Student: The target is an IPExxxVDY family protein from Flavobacterium, or possibly one domain of it: MIIGNKENFAIEFEKLNSNPEMGYGKLWLQNNFFGTKEDLIYLNGYLLSLLDEILNAKIITLNIEDKNPIELFNFLKYFGRNYLILGSTFTDDFEAYCYKSNEKIFLIWKLREVEMIFDELKNYDREIQFCNANYIEIKIVKEDFINQLNKA

The starting minibinder has 92 residues: SSELDEELYEELVEEVEEIVEEYKRKAGPEHVEYAERILDVVRSGRGMFRGVSDTSKASLRKFPGNPAVPAFKEFYRKVLEALVNYPRRRRQ

Modelled complex:
Amino acid sequence: MIIGNKENFAIEFEKLNSNPEMGYGKLWLQNNFFGTKEDLIYLNGYLLSLLDEILNAKIITLNIEDKNPIELFNFLKYFGRNYLILGSTFTDDFEAYCYKSNEKIFLIWKLREVEMIFDELKNYDREIQFCNANYIEIKIVKEDFINQLNKA
Amino acid sequence: SSELDEELYEELVEEVEEIVEEYKRKAGPEHVEYAERILDVVRSGRGMFRGVSDTSKASLRKFPGNPAVPAFKEFYRKVLEALVNYPRRRRQ
């Protein structure tokens, strides 16, 4: 099931038939996915926590307009946890940072140098991914996801 | 009430203890340490969802392709299900 638009912002998820509170999920930004649908999670807790982390991203006040994605990633990494996305087990294979600017949420990530235990990540692009979405659209998608989880 | 919540929490811990003991009887030594760490997380009562899932993933990374992986995944599924069902065991 997909909520939202993969070209902008979307949640892709699947409920476990034996227990619909559990399942799999990942996010989409600008046709790039973040996380993995191969890790069994508590849908309501794990995905909502990630969405809240993204929506609560700090506003960046530093000059970043002259940075390419590699420079930006290293710059945000330098500030440690200020922009860090902790995420959950379904996103742990990625190192990710997030900030808010001009009513948009910017998410930048790369696959970690670890052994891949999930098939969909074995051929994942190793280069830095840099994506954004409108803050309001992320909020709308989050509300629609909550409504879908609350359906019996 | 907090007294009801404590009773339900004790029931959760007992359920997870039974799941861990059943797994330990069937499992080779590789994953038993991680199953015990999962029980410790549940007994702490803090960060149970994240701690259980993180510990499970650490076990899978330690022993990739191990023949015991399917049994460990089923063990993890049972523990996660117990945690997910815990808030819904409130008395009516």
């Amino acid at each position: 099931m997909i909520i939202g638009n993969k070209e902008n912002f979307a949640i892709e998820f699947e409920k476990l038939n034996s227990n619909p509170e559990m399942g799999y999920g990942k996010l989409w930004l600008q046709n790039n996915f973040f996380g993995t649908k191969e890790d069994l999670i508590y849908l309501n807790g794990y995905l909502l926590s990630l969405l809240d982390e993204i929506l609560n991203a700090k506003i960046i006040t530093l000059n970043i307009e002259d940075k390419n994605p590699i420079e930006l990633f290293n710059f945000l990494k330098y500030f440690g946890r200020n922009y860090l996305i902790l995420g959950s087990t379904f996103t742990d294979d990625f190192e990710a940072y997030c900030y808010k600017s001009n009513e948009k949420i910017f998410l930048i990530w790369k696959l970690r140098e670890v052994e891949m235990i999930f098939d969909e990540l074995k051929n994942y692009d190793r280069e830095i991914q840099f994506c954004n979405a409108n803050y309001i659209e992320i909020k709308i998608v989050k509300e629609d996801f909550i409504n879908q989880l609350n359906k019996a | 009430s907090s007294e009801l919540d404590e009773e339900l929490y004790e029931e959760l811990v007992e359920e997870v203890e039974e799941i861990v003991e059943e797994y330990k009887r069937k499992a080779g030594p590789e994953h038993v340490e991680y199953a015990e760490r999962i029980l410790d997380v549940v007994r702490s009562g803090r960060g149970m969802f994240r701690g259980v899932s993180d510990t499970s993933k650490a076990s899978l990374r330690k022993f990739p392709g191990n023949p015991a992986v399917p049994a460990f995944k089923e063990f993890y599924r049972k523990v996660l299900e117990a945690l997910v069902n815990y808030p819904r065991r409130r008395r009516q």

What is the site like?

Tutor: It is mostly loops. The target offers nonpolar and aromatic surface at Met22, Leu40, Ile41, Tyr42 and the helical Tyr46, along with acidic Asp39, Asp92 and Asp93. The binder meets it mainly with helices 3 and 4. All structures here are computed, and every effect on binding is a prediction, not a measurement.

Student: The first round is K78Q, in binder helix 4. What happens?

Tutor: It is predicted to be tolerated, with no real change. Neither lysine nor glutamine makes a lasting contact with the target. The parent sequence, meaning the best design so far, stays as it is.

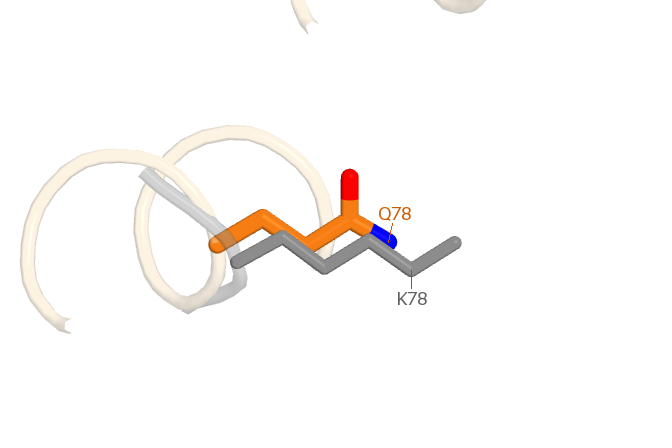
K78Q, with the old side chain gray and the new one orange; target residues, blue in close-ups, are too distant to appear here. The close-ups each come from a single predicted structure, whose polar contacts are dashed; the text follows the consensus of the predictions, so the two can differ.

Student: What about P87A, in the same helix?

Tutor: That is a predicted gain, and Ala87 enters the parent sequence. Pro87 has no stable target contact and alanine only grazes the target's Tyr42, so direct contacts explain little. Removing proline, which disrupts helical hydrogen bonding, may steady the helix.

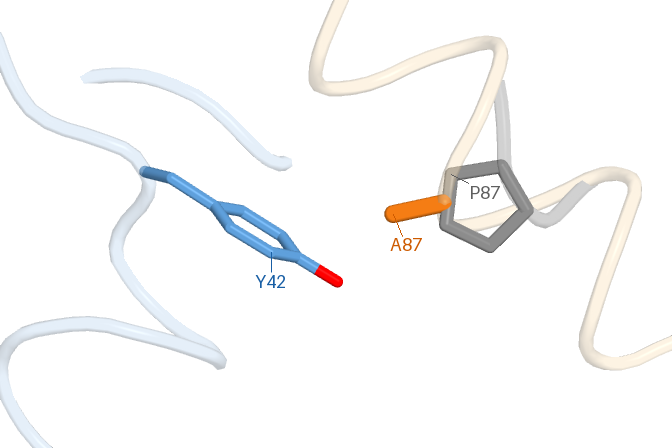
P87A beside target Tyr42, with the old binder overlaid on the new pose.

Student: And K57R, in helix 3?

Tutor: The modelled interaction is about as strong as before, so Lys57 stays. Both side chains form a salt bridge with target Asp93. Arginine adds one to Asp39 but gives up lysine's hydrogen bond to the Thr89 backbone, apparently an even trade.

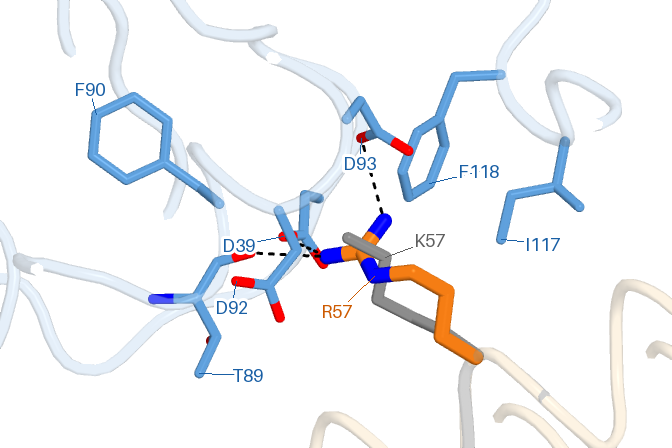
K57R among target Asp39, Thr89, Asp92, Asp93 and Phe118.

Student: How does R50Y, also in helix 3, fare?

Tutor: It outperforms the parent sequence in silico and is carried forward. Arg50 pairs with target Asp92 and hydrogen-bonds to the Gly87 backbone, whereas tyrosine merely brushes Tyr46 and Ser88. That hardly explains the gain, though new packing elsewhere may help: binder Ser53 against target Tyr46, and binder Tyr76 against target Leu40.

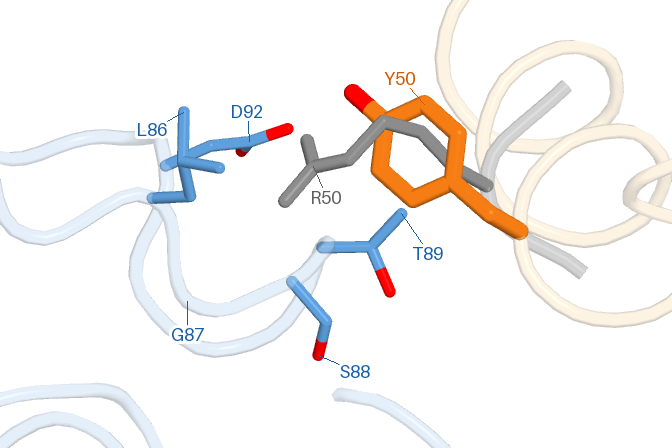
R50Y near target Gly87, Ser88, Thr89 and Asp92.

Student: What does V84K do in helix 4?

Tutor: It brings a large predicted loss and is dropped. Val84 nestles among target Glu21, Met22 and Tyr42, while the lysine variant cannot be placed reliably. A long, charged side chain probably suits this partly nonpolar spot poorly, despite the nearby glutamate.

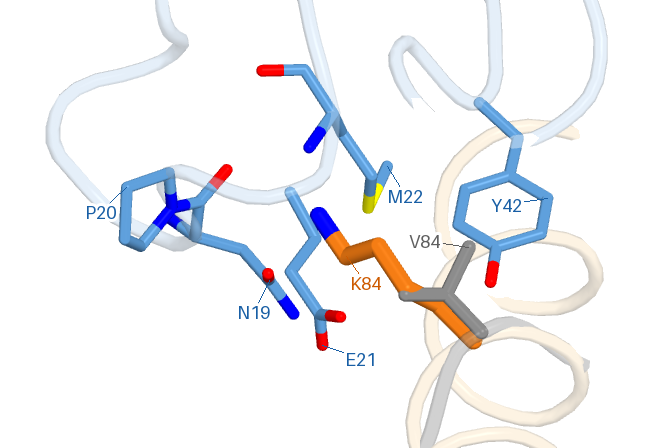
V84K overlaid on the earlier pose, with target Glu21, Met22 and Tyr42.

Student: And L80F, one helical turn back?

Tutor: This variant is predicted to bind much more weakly. Leu80 rests against target Met22, Leu40 and Ile41. Phenylalanine reaches Tyr42 and Tyr46 as well, but binder Tyr76 loses its hydrogen bond to the target's Leu40 backbone. The bulkier ring may push its surroundings out of position.

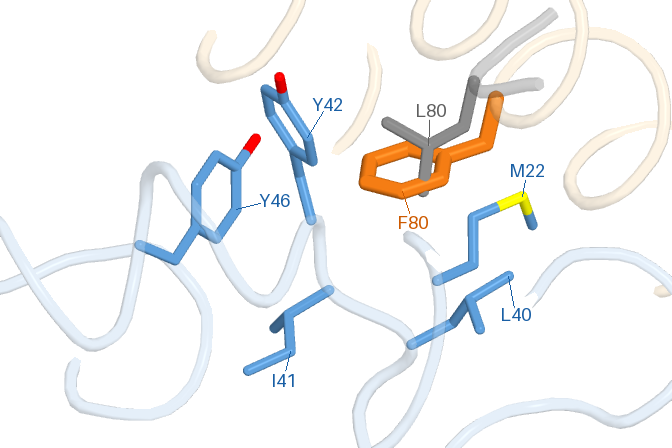
L80F against target Met22, Leu40, Ile41, Tyr42 and Tyr46.

Student: What about L80T?

Tutor: It is predicted to be very damaging. In place of leucine's nonpolar contacts, there is no trustworthy bound arrangement to inspect. Threonine is plausibly too short and polar for this patch, and it favors helices less.

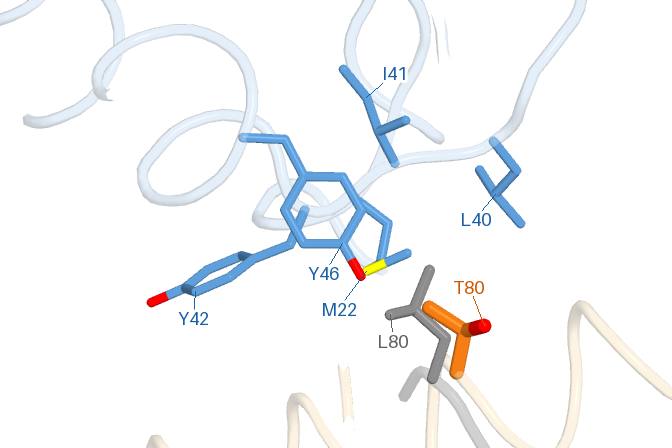
L80T with target Met22, Leu40, Ile41, Tyr42 and Tyr46.

Student: And L80M?

Tutor: The modelled interaction gets weaker, so Leu80 remains. Methionine only skims target Met22, Ile41, Tyr42 and Tyr46, and loses leucine's contact with Leu40. Being nonpolar seems insufficient without the matching shape.

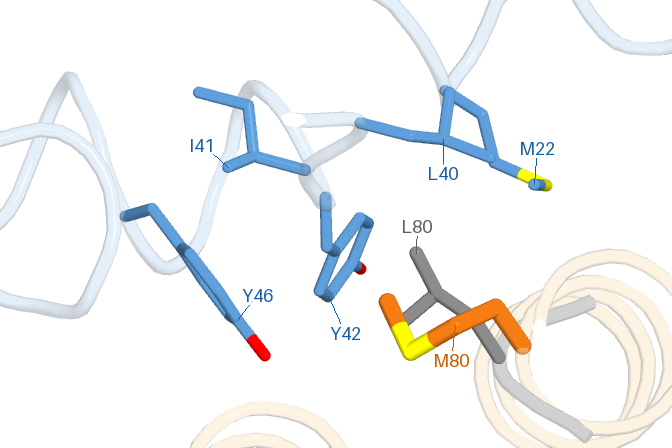
L80M beside target Met22, Leu40, Ile41, Tyr42 and Tyr46.

Student: What comes of D54T, in helix 3?

Tutor: It is neutral in silico and is not adopted. Asp54 lies near the like charge of target Asp92, whereas threonine touches that residue and hydrogen-bonds to it. However, binder Ser53 loses its hydrogen bond to target Tyr46, which may offset the benefit.

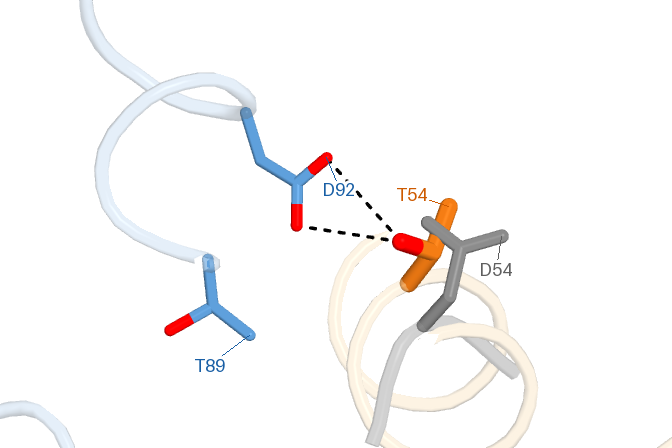
D54T next to target Thr89 and Asp92.

Student: How about its neighbor, with S53H?

Tutor: This design is predicted to bind more tightly and becomes the parent sequence. Histidine keeps serine's packing against target Tyr46 and Thr89, and exchanges the hydrogen bond to Tyr46 for bonds to Asp39 and Thr89. Binder Lys57 and Arg61 also gain salt bridges, to target Asp39 and Asp92 respectively. The longer polar side chain may help organize this network.

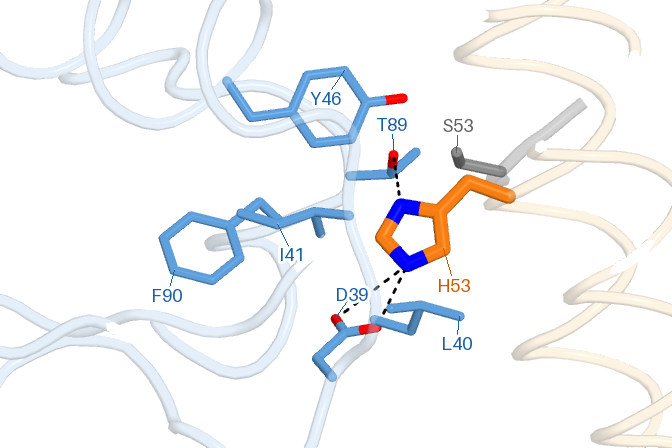
S53H among target Asp39, Tyr46 and Thr89.

Student: What happens with R61S, further along helix 3?

Tutor: It underperforms in silico. Arg61 forms salt bridges with target Asp92 and Asp93, hydrogen-bonds to the Glu115 backbone, and lies against Val114, Glu115 and Ile117. Serine keeps only faint contact with the last two, presumably lacking both reach and charge.

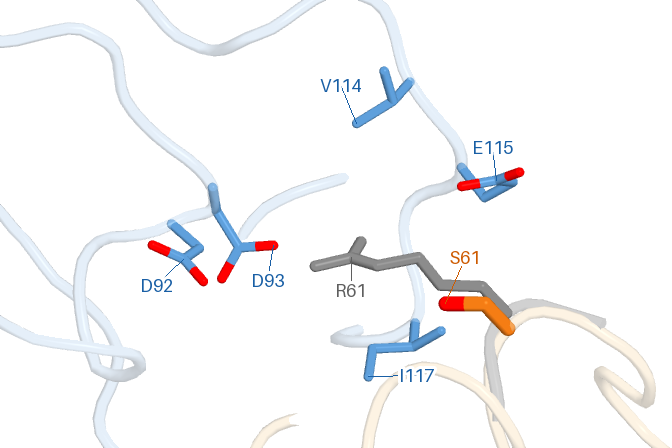
R61S with target Asp92, Asp93, Val114, Glu115 and Ile117.

Student: And the round with K57P?

Tutor: The predicted loss is large. Lys57 now pairs with target Asp39, Asp92 and Asp93 and bonds to the Thr89 backbone, while proline scarcely reaches Asp39 and Ile117. Binder His53 loses its hydrogen bonds too, suggesting that proline distorts the helix besides removing the charge.

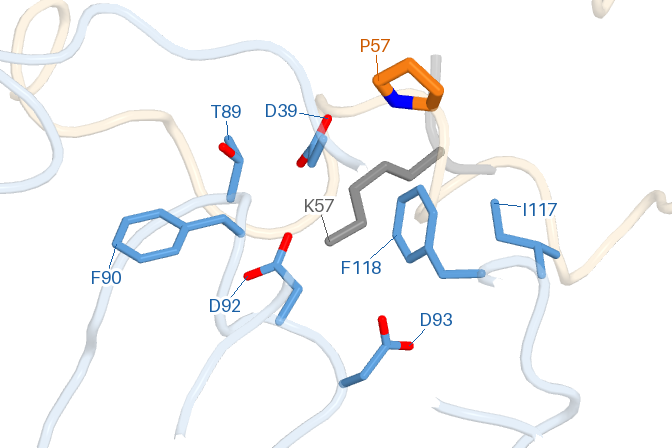
K57P near target Asp39, Thr89, Asp92, Asp93 and Ile117.

Student: What does R61Y give?

Tutor: The modelled interaction gets far weaker, and Arg61 stays. Tyrosine hydrogen-bonds to target Asp93 and leans on Ile117, but cannot replace arginine's salt bridges. Binder His53, Asp54 and Lys57 also lose some packing, so the rigid ring may unsettle the helix's fit.

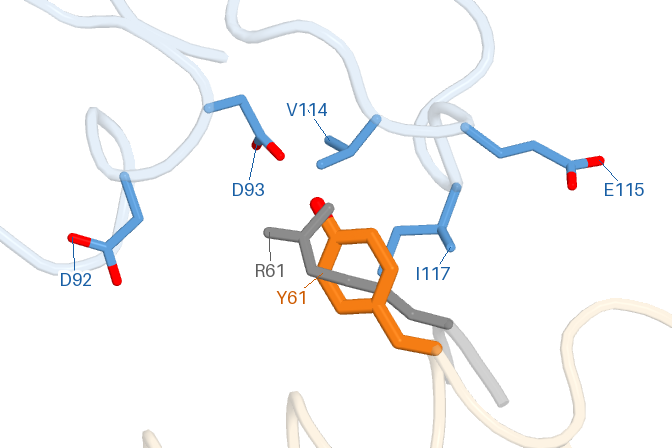
R61Y beside target Asp92, Asp93, Glu115 and Ile117.

Student: How does K57L compare with the parent sequence?

Tutor: It is predicted to bind more weakly. Of lysine's contacts, leucine retains only the one with target Phe118. Since leucine suits helices and arginine is tolerated here, positive charge is probably what this position needs.

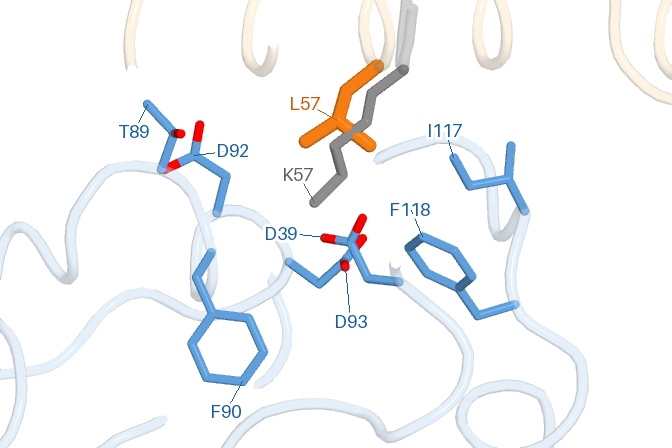
K57L among target Asp39, Asp92, Asp93 and Phe118.

Student: Back in helix 4, what about L80K?

Tutor: It underperforms severely in silico, and no dependable placement on the target emerges. Putting a charge where leucine meets target Met22, Leu40 and Ile41 is likely costly, because lysine must shed water to sit there.

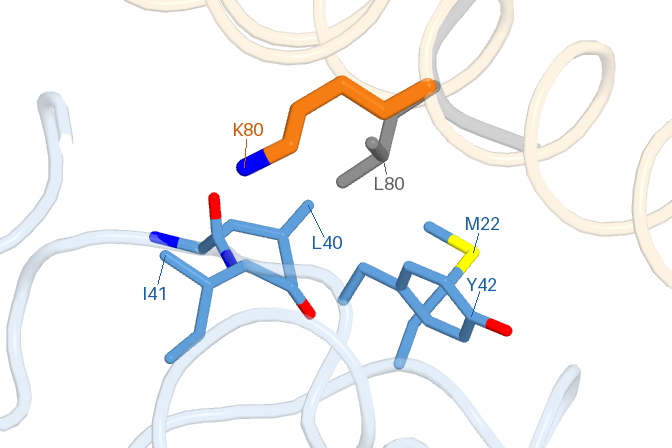
L80K overlaid on the earlier pose, with target Met22, Leu40, Ile41 and Tyr42.

Student: And Y76R, in the same helix?

Tutor: That mutation is predicted to be highly damaging and is not kept. Tyr76 lies against target Leu40 and hydrogen-bonds to its backbone. Arginine forms a salt bridge with target Asp39 instead, while binder Leu80 loses contact with target Met22 and Ile41, and binder Phe49 loses its backbone hydrogen bond to target Tyr46. The new charge pair apparently cannot repay those losses.

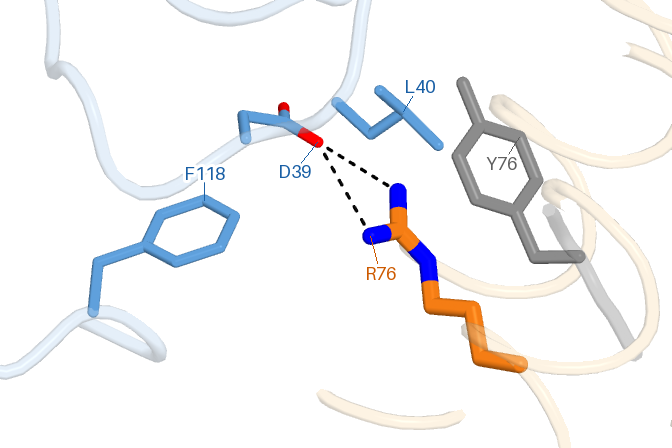
Y76R with target Asp39, Leu40 and Phe118.

Student: Which design comes out best overall?

Tutor: The one carrying R50Y+S53H+P87A, a large predicted gain over the start, with a confidently modelled interface: SSELDEELYEELVEEVEEIVEEYKRKAGPEHVEYAERILDVVRSGRGMFYGVHDTSKASLRKFPGNPAVPAFKEFYRKVLEALVNYARRRRQ

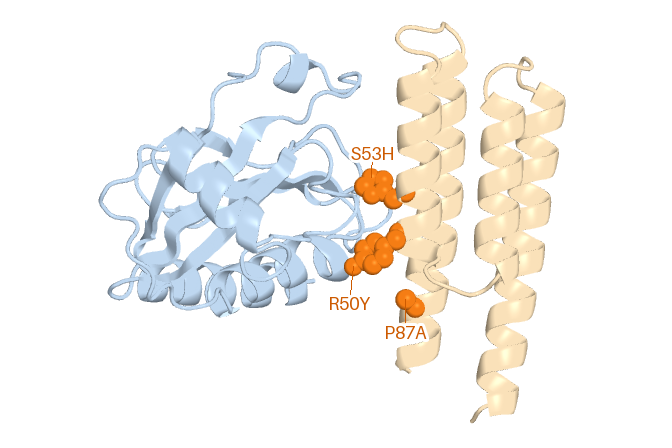
The whole final complex, target pale blue and binder pale orange, with the side chains of R50Y+S53H+P87A as orange spheres.

Student: So what does this target want from a binder?

Tutor: On helix 3, the predictions favor long, positive side chains at 57 and 61, facing the target's aspartates, and histidine at 53 to hydrogen-bond with target Asp39 and Thr89. They prefer tyrosine to arginine at 50, for unclear reasons. Binder Phe49 lies against target Tyr42 and Tyr46, though no round tests it.

On helix 4, they favor a close, largely nonpolar fit: Tyr76 against target Leu40, Leu80 against Met22, Leu40 and Ile41, and Val84 against Met22 and Tyr42. They argue against proline at binder positions 57 and 87, removing the charge at 57 or 61, adding positive charge at 76, 80 or 84, and departing from leucine's size and shape at 80.